# Shaping an antibody against an Acinetobacter Sel1 repeat protein

A glutamate at the tip of a helix, with a leucine on either side, marks this site on a Sel1 repeat family protein from Acinetobacter. The binder is an antibody Fv. All structures and effects on binding here are a model's educated guesses, not measurements.

Target sequence: MAFAINDLDTGLKAYYQKNYKVAFDSFEKSAKAGYSFSQNEYGLLFAEGLGVEQDYYKAYAWISVAAETENDQAIKNLKNFTQIFNIQEMKKAKELANQYKTLYLK

Starting antibody: VH: QVQLLESGAELARPGASVKLSCKASGYTSKMNNMQWVRQRPGQGLEWIGAIIPNMGRERYSQKFKGKATLTADTSSSTASMQLSSLASEDSAVYYCARIGMRYSYWGQGTSVTVSS VL: DIQMTQSPSSLSASLGGKVTITCKANQDVSDFVAWYQHKPGKGPRLLIYYASRLESGISSRFSGSGSGRDYSFSISNLEPEDAATYYCLQNLPLPFTFGGGTKLEIK

Predicted complex (target, then binder):
């Protein structure tokens, strides 16, 4: 969508200017519109705690949605969560990821 | 705009312990993860460990297990590192830092000197 | 812990020249390599992240490349202010590991 593309560009510009609240709001719109690049970026904001309270579970879930459409960076990012989470945390993260895939995978 | 402010220099005797602190400011959210790095005189940077308050978890480099203990108070946005059983090789500058995949923010460094 | 083997440990080069520094990981680190500049009395400064992406505000004379286990960092058209110690860092997942560092002197 043209609107979602504008939100991605806005989000990237804001991130590089360290305007993390604007980056968060902009990436959210384009991530929910189905752009895998934005889904990966949005997930990374949760992992970093920039513009939003840090939440590794939401980070994993959004990056998992991006990885389903073969986004190479998202696939690489997912590998690193297996070294952060223990077994029970990974189960919880995968449950949330499955919910997000149902809602946002286009 | 993110700033990390470390506690002041420490002078200690061998066998003692010291506690270094690091206060984060400039975020809209409270303290998240915090990392610690040291540099001994004439040596390279050594990563010590990280605390991840959201996960209730600490991770240490193998070298620093048993030497360093990391804690955090998210309400005051302050992270702390206790160094125990100090020896001369623990004399160094210690940094707190937030090191992400594509960013880093560093404190000014805290000098710790261990002398008899 | 992942090991990062950085070489050379020291390097001397002329103004206007080019230098290349390498880091080799003991396992695949999936491009999660950053390069830092460190000068006495200052905190380390991020130059390159994701192996090849230039940090905002950093000169394009700095570059990075590589994949898997093998990573390179270069400085072209050397300037006097480039005299510093440079480090690679594997920066995901935890625990992180710095390379041993490369001290660069400019003749």
């Amino acid at each position: 969508m043209a609107f979602a593309i504008n939100d991605l560009d806005t989000g990237l510009k804001a991130y590089y200017q360290k305007n993390y609240k604007v980056a968060f709001d902009s990436f959210e719109k384009s991530a929910k519109a189905g752009y895998s690049f934005s889904q990966n970026e949005y997930g990374l904001l949760f992992a970093e705690g920039l513009g939003v309270e840090q939440d590794y579970y939401k980070a994993y879930a959004w990056i998992s949605v991006a990885a389903e459409t073969e986004n190479d960076q998202a696939i690489k990012n997912l590998k690193n969560f297996t070294q952060i989470f223990n077994i029970q945390e990974m189960k919880k993260a995968k449950e949330l990821a499955n919910q997000y895939k149902t809602l946002y995978l286009k | 705009q993110v700033q990390l402010l470390e506690s002041g220099a420490e002078l200690a005797r061998p066998g003692a312990s010291v506690k270094l602190s690091c206060k984060a400011s400039g975020y809209t959210s409270k303290m998240n993860n915090m990392q610690w790095v040291r540099q001994r005189p004439g040596q390279g940077l050594e990563w010590i460990g990280a605390i991840i308050p959201n996960m209730g978890r600490e991770r240490y480099s193998q070298k620093f297990k048993g030497k360093a203990t990391l804690t955090a108070d998210t309400s005051s946005s302050t992270a702390s590192m206790q160094l125990s059983s100090l020896a001369s090789e623990d004399s160094a500058v210690y940094y707190c830092a937030r090191i992400g995949m594509r960013y880093s923010y560093w404190g000014q460094g805290t000098s710790v000197t261990v002398s008899s | 812990d992942i090991q990062m083997t950085q070489s050379p440990s020291s390097l001397s080069a002329s103004l206007g020249g080019k230098v290349t520094i390498t880091c080799k990981a003991n396992q695949d680190v999936s491009d999660f390599v950053a390069w830092y500049q460190h000068k006495p009395g200052k905190g380390p400064r991020l130059l390159i992240y994701y192996a090849s992406r230039l940090e905002s505000g950093i000169s394009s004379r700095f570059s990075g490349s590589g994949s898997g286990r093998d990573y390179s960092f270069s400085i072209s058209n050397l300037e006097p202010e480039d005299a510093a110690t440079y480090y690679c860092l594997q920066n995901l997942p935890l625990p992180f590991t710095f390379g041993g560092g490369t001290k660069l002197e400019i003749k």

Numbering runs sequentially along each chain. Binder residues are marked VH or VL, and unmarked residues belong to the target. Each trial is compared with the parent sequence, the best design so far.

## Trial 1

Would you keep or drop VH N54S with VL D31E/F32T/Y50W?

Prediction: Either way; binding barely shifts, so the parent sequence stays.

In CDR-H2, VH S54 trades a hydrogen bond to the target Q54 backbone for packing on D55. VL E31 preserves the salt bridge to K76. VL T32 gives up packing on K76 and N80, while VL W50 settles against L44. Gains and losses may cancel.

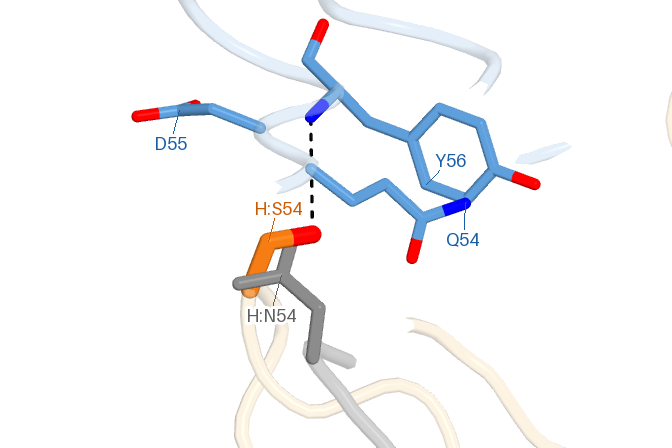
VH N54S near target Q54, D55 and Y56, with the old side chain gray, the new one orange and target residues blue. Throughout, dashed lines are the polar contacts of just the one model drawn; only those that persist from model to model count as bonds in the text.

## Trial 2

Does VH N54G/R98N/M101L with VL S30D impair binding?

Prediction: No, it improves binding, and all four mutations carry forward.

In CDR-L1, VL D30 turns a glancing contact into a salt bridge with K79, a plausible source of the gain. VH G54 and VH N98 lose hydrogen bonds to the backbones of target Q54 and E48, though VH N32 picks up the latter. VH L101, like the methionine before it, only grazes the target.

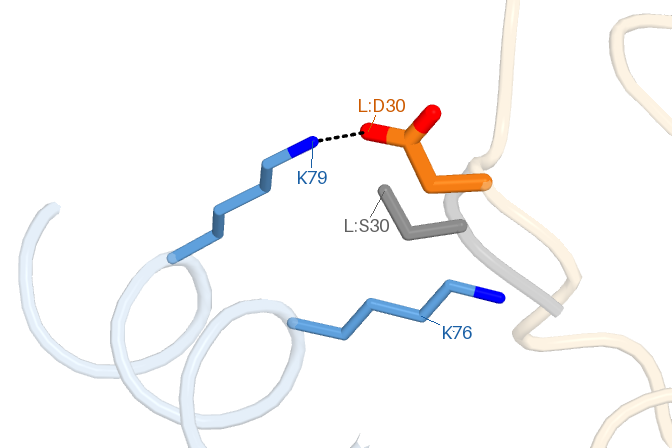
VL S30D beside target K76 and K79.

## Trial 3

Is VH Y27W/I52Y/R57T/Y105F worth pursuing?

Prediction: No, it binds far worse.

The model cannot place this antibody reliably, so its contacts are unknown. In the parent sequence, VH Y27 rests on L50, VH I52 rests on Y56, and VH Y105 hydrogen-bonds to Y20. VH R57 holds E89 and the I84 backbone. Threonine cannot replace its salt bridge, but any of the four mutations could be responsible.

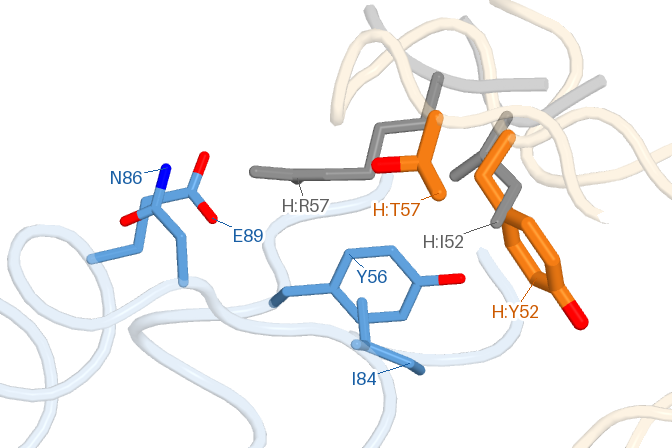
VH R57T and VH I52Y with target Y56, I84 and E89.

## Trial 4

How would you describe the impact of VH N33D/G54Q with VL L94F?

Prediction: Positive, most likely. This becomes the parent sequence.

VH D33, in CDR-H1, still hydrogen-bonds to target Q54 and Y56 and now also packs on Y56. VH Q54 reaches where glycine cannot, bonding to D55 and the Y56 backbone. This richer polar network may outweigh the backbone hydrogen bond to Q83 that VL F94 loses.

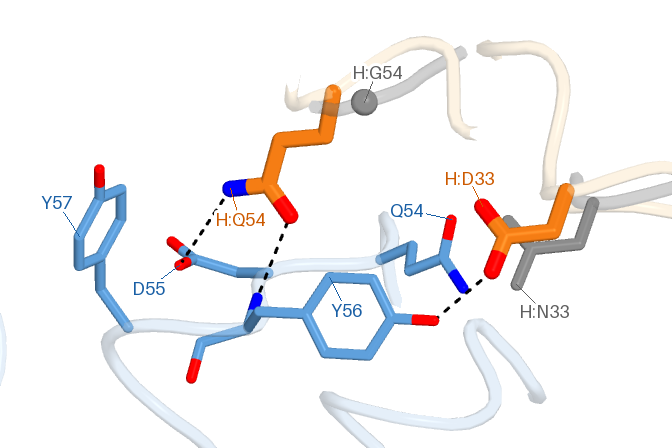
VH N33D/G54Q beside target Q54, D55, Y56 and Y57.

## Trial 5

Would you keep or drop VH I52F/N98R/G100L with VL F96Y?

Prediction: Keep it; binding improves, and all four mutations join the parent sequence.

VH F52 lies against Y56 and I84, which isoleucine only brushed, and VH L100 in CDR-H3 adds packing on I84. Covering this hydrophobic patch probably helps. The restored VH R98 engages E48 through both charge and a bond to its backbone, and VH Y27 now hydrogen-bonds to E48 too. VL Y96 merely skims Q83.

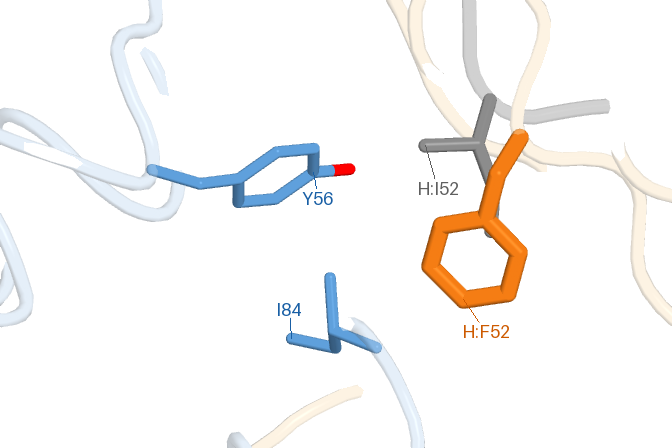
VH I52F next to target Y56 and I84.

## Trial 6

Does VH Y27F/L101Y with VL Y50R/L92Y impair binding?

Prediction: Yes, binding is impaired.

Without a hydroxyl, VH F27 keeps L50 but lets go of E48, and the VH R98 salt bridge also disappears. VL R50 puts a positive charge near K76 and lacks tyrosine's hydrogen bond to N80. Both changes could cost binding. VH Y101 trades N77 for A47 and E48, while VL Y92 keeps leucine's partners.

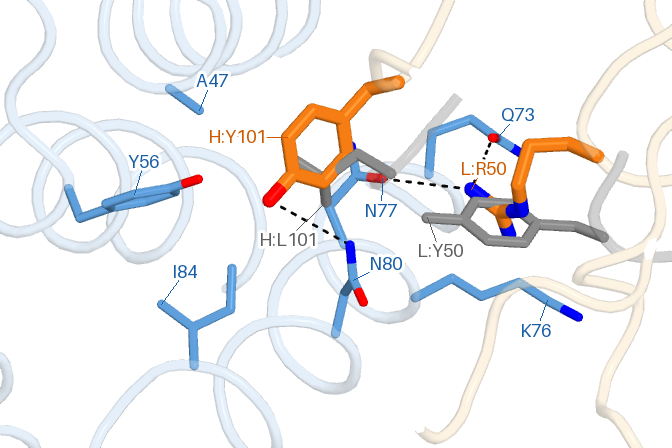
VH L101Y and VL Y50R among target A47, Q73, K76, N77 and N80.

## Trial 7

Is VH L101A with VL R53A/N91K/F94W worth pursuing?

Prediction: No, it binds worse.

VH A101 bonds to E48 through its own backbone but gives up leucine's packing on L44, N77 and N80. VL A53 leaves Q73, and in CDR-L3 both VL K91 and VL W94 lose backbone hydrogen bonds to Q83. The antibody shifts position, perhaps because several supports go at once.

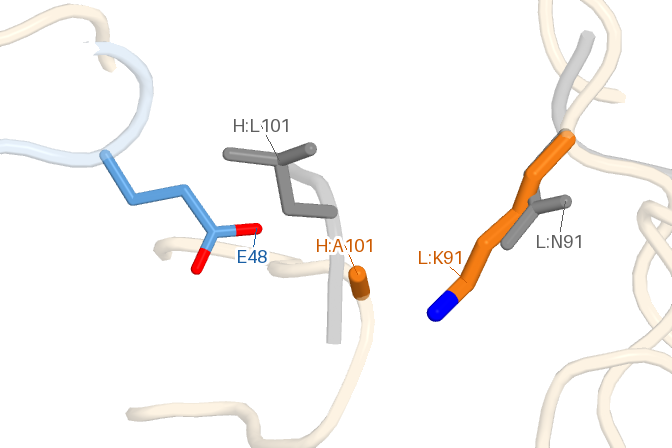
VH L101A and VL N91K, with target E48 drawn and the old binder laid onto the new pose.

## Trial 8

How would you describe the impact of VH R59Q/L100Y/Y103G?

Prediction: Negligible, most likely. The parent sequence stays.

VH G103 abandons L44, E48 and L50. However, VH Y100 covers E48 and L50 and bonds to the E48 backbone, whereas leucine sat on I84. One tyrosine seems to stand in for another. VH R59 had little contact to lose. VH Y27 also releases E48, with no evident net cost.

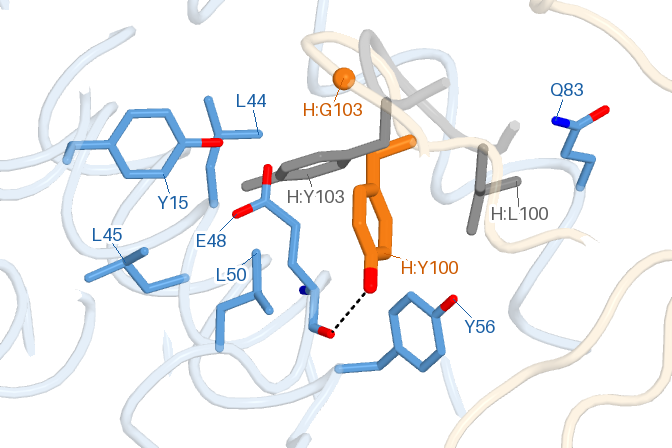
VH L100Y/Y103G around target L44, E48 and L50.

## Trial 9

Would you keep or drop VH F52I/L100I with VL F32S/P93K?

Prediction: Drop it; binding suffers.

VH I52 reaches only Y56, and VH I100 turns to E48, so both lose I84. VL S32 loses the ring that lay along K76 and K79, while VL K93 stays as peripheral as proline. Uncovering I84 is a plausible cause, since a small residue at VL 32 was tolerated in trial 1.

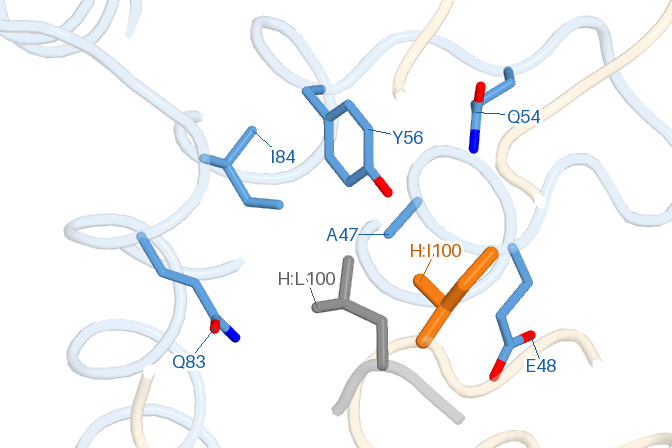
VH L100I with target E48, Y56 and I84.

## Trial 10

Does VH F52Y/L101E with VL F32Y/L92Y impair binding?

Prediction: Yes, binding is severely impaired.

VH E101 hydrogen-bonds to N80 but loses leucine's packing, and a carboxylate may be costly in a spot beside L44. VL Y32 exchanges K79 packing for hydrogen bonds to N77 and the K76 backbone. VH Y52 and VL Y92 keep their predecessors' partners. The added hydrogen bonds do not rescue the design.

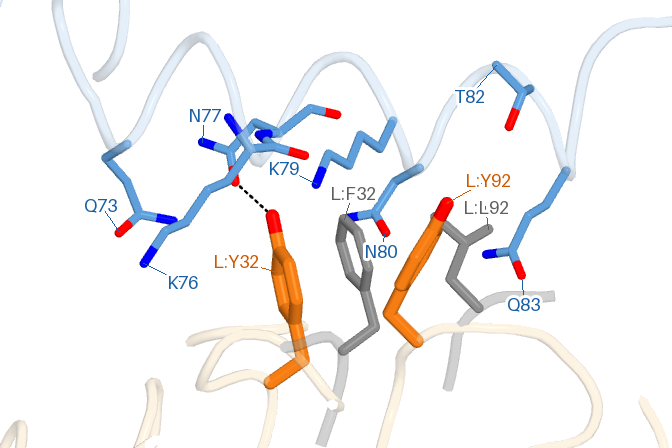
VL F32Y/L92Y beside target K76, N77, K79, N80 and Q83.

## Trial 11

Is VH Y27K/D33T/F52D/R98N worth pursuing?

Prediction: No, it binds far worse.

No dependable arrangement of the complex emerges. The mutations replace two partners of E48 (VH Y27 and VH R98) and two of Y56 (VH D33 and VH F52). Disturbing both patches together may leave too little to orient the antibody.

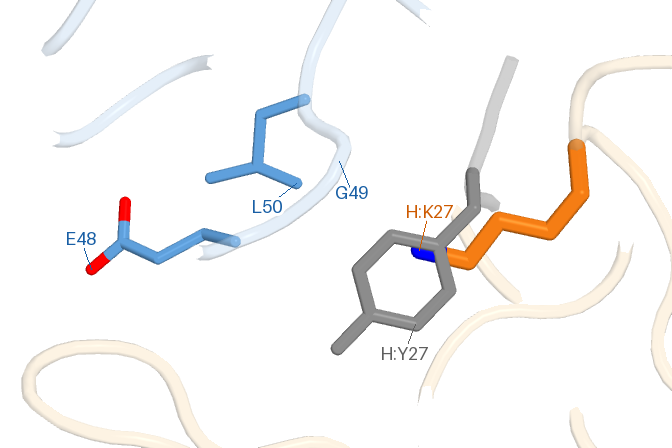
VH Y27K with target E48, G49 and L50.

## Trial 12

How would you describe the impact of VH D33P/R57H with VL F32K?

Prediction: Strongly negative, most likely.

Proline at VH 33 cannot supply the hydrogen bonds to target Q54 and Y56. VH H57, shorter than arginine and usually neutral, loses the E89 salt bridge and the bond to the I84 backbone. VL K32 swaps packing for bonds to N80 and the K76 backbone, apparently too little compensation.

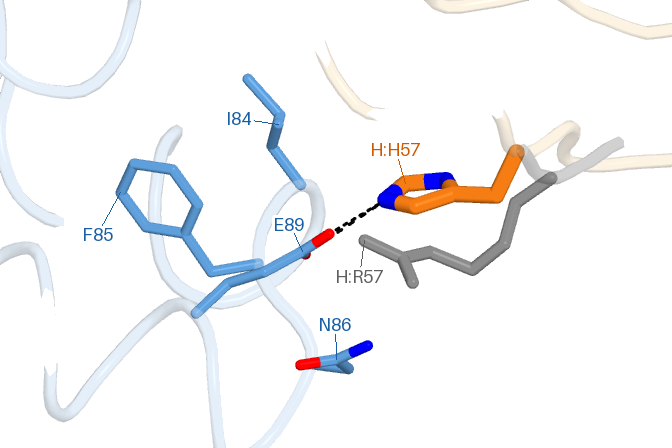
VH R57H near target I84 and E89.

## Trial 13

Would you keep or drop VH T28V/L101W with VL Y96L?

Prediction: Drop it; binding suffers.

VH W101 keeps L44 and N77, loses N80, and spreads onto A47, E48, Y56 and F81. VH V28 adds V52 to its G51 contact, and VL L96 loses a faint touch on Q83. The broader packing does not explain the decline, though VH Y27 parting from E48 may contribute.

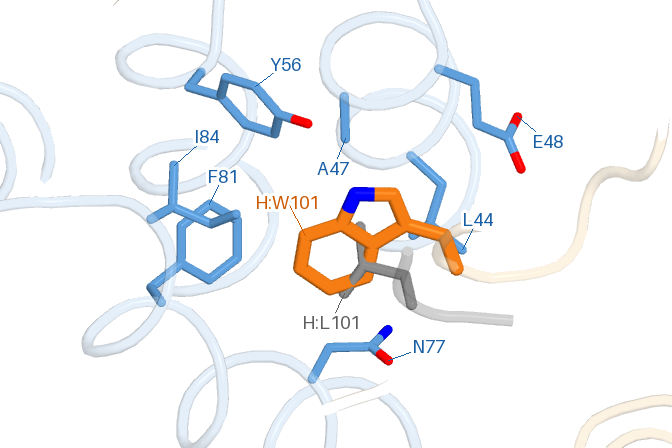
VH L101W among target L44, A47, E48, Y56, N77 and F81.

## Trial 14

Does VH T28P/R57F/R98N with VL Y49A impair binding?

Prediction: Yes, binding is impaired.

VH F57 packs on I84 but cannot pair with E89, and VH N98 loses E48. Two salt bridges go, although asparagine at VH 98 was part of a predicted gain in trial 2, so it may not be the culprit. VH P28 extends its packing from G51 to V52 and E53. The framework residue VL Y49 had only brushed Q73.

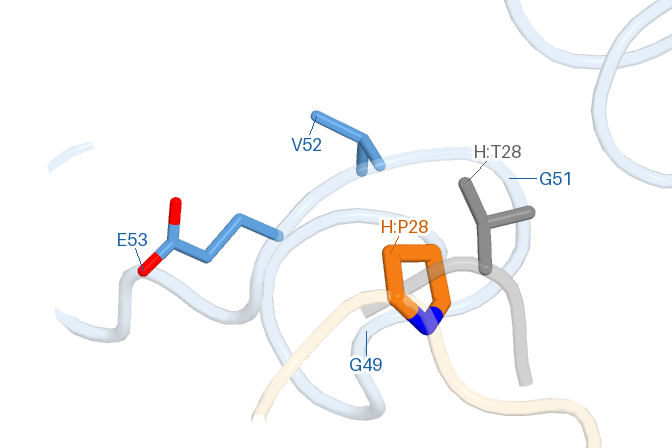
VH T28P along the target loop at G51, V52 and E53.

## Trial 15

Is VH Y27K/N32L with VL P93Q worth pursuing?

Prediction: No, it binds worse.

Despite its positive charge, VH K27 forms no salt bridge with E48 and only skims the loop around L50. VH L32 cannot make asparagine's hydrogen bond to target Q54, and VL Q93 remains marginal. The VH R98 salt bridge also goes, suggesting that CDR-H1 helps seat CDR-H3.

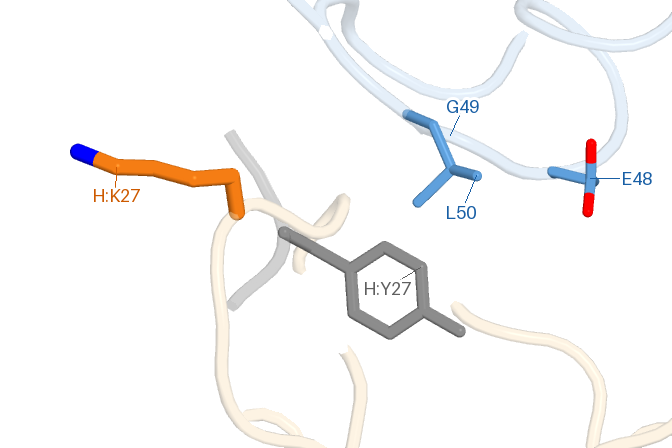
VH Y27K beside target E48, G49 and L50.

## Trial 16

How would you describe the impact of VH F52Y/L100M with VL L92K/F94L?

Prediction: Negative, most likely.

VH Y52 retains only Y56, and VH M100 moves to E48, so both lose I84, as in trial 9. VL K92 replaces packing on K79, N80 and Q83 with hydrogen bonds from its backbone. VL L94 holds Q83 much as phenylalanine did. Lost packing is the likeliest explanation.

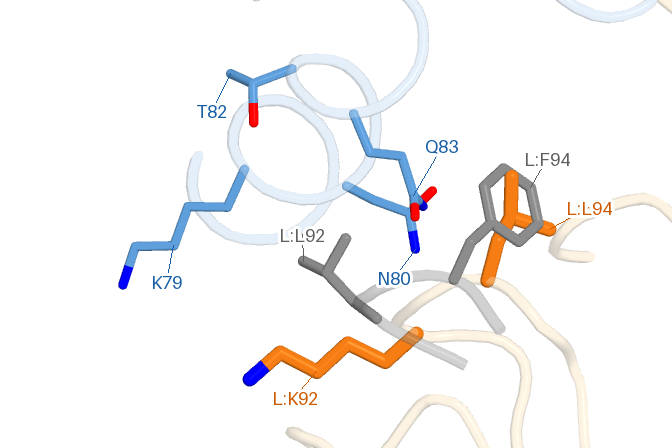
VL L92K/F94L near target K79, N80 and Q83.

## Trial 17

Would you keep or drop VH Y27R/N32E with VL F32Y/F94Y?

Prediction: Drop it; binding suffers badly.

VH R27 finds no lasting partner, VH E32 loses the hydrogen bond to target Q54, and the VH R98 salt bridge breaks. VL Y32 gains bonds to N77 but leaves K79, while VL Y94 stops packing on Q83. The antibody shifts, possibly because its hold around E48 loosens.

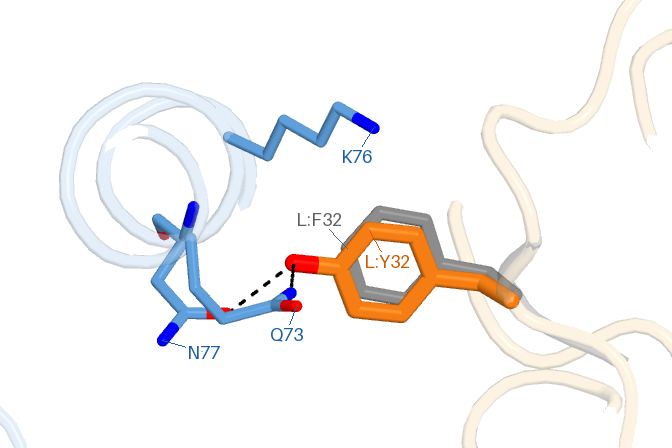
VL F32Y near target Q73, K76 and N77, with the old binder laid onto the new pose.

## The resulting design

The best design comes from trial 5. It carries VH N33D/I52F/N54Q/G100L/M101L and VL S30D/L94F/F96Y, and is predicted to bind far better than the start, with a confidently modelled interface.

Final antibody: VH: QVQLLESGAELARPGASVKLSCKASGYTSKMNDMQWVRQRPGQGLEWIGAIFPQMGRERYSQKFKGKATLTADTSSSTASMQLSSLASEDSAVYYCARILLRYSYWGQGTSVTVSS VL: DIQMTQSPSSLSASLGGKVTITCKANQDVDDFVAWYQHKPGKGPRLLIYYASRLESGISSRFSGSGSGRDYSFSISNLEPEDAATYYCLQNLPFPYTFGGGTKLEIK

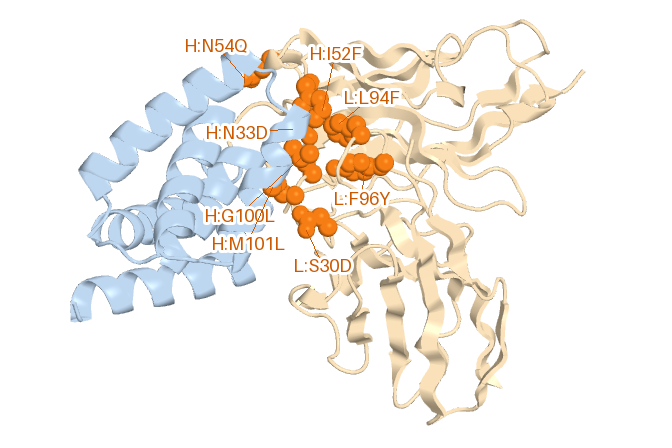
The final complex, with the target pale blue, the binder pale orange and side chains that differ from the start as orange spheres.

## What this target wants

Mutations always came in groups, so these preferences are inferences. Around E48 and L50, the predictions favor tyrosine at VH 27, arginine at VH 98 and a CDR-H3 tyrosine, at VH 103 or possibly VH 100. Around Y56 and I84, they favor phenylalanine at VH 52 and leucine at VH 100, with VH N32 and VH D33 supplying hydrogen bonds nearby. Leucine at VH 101 suits the space between L44, N77 and N80.

At the edges, the predictions favor opposite charges: VH R57 for E89, VH R102 for E41 and VL D30 for K79. Along the helix from K76 to Q83, they favor packing from VL F32, VL Y50, VL L92 and VL F94.

They argue against replacing VH Y27 or VH R57, uncovering I84 without compensation, or putting a much smaller, bulkier or acidic residue at VH 101. Designs that add positive charge near K76 and K79, or trade packing there for hydrogen bonds, are also expected to bind worse.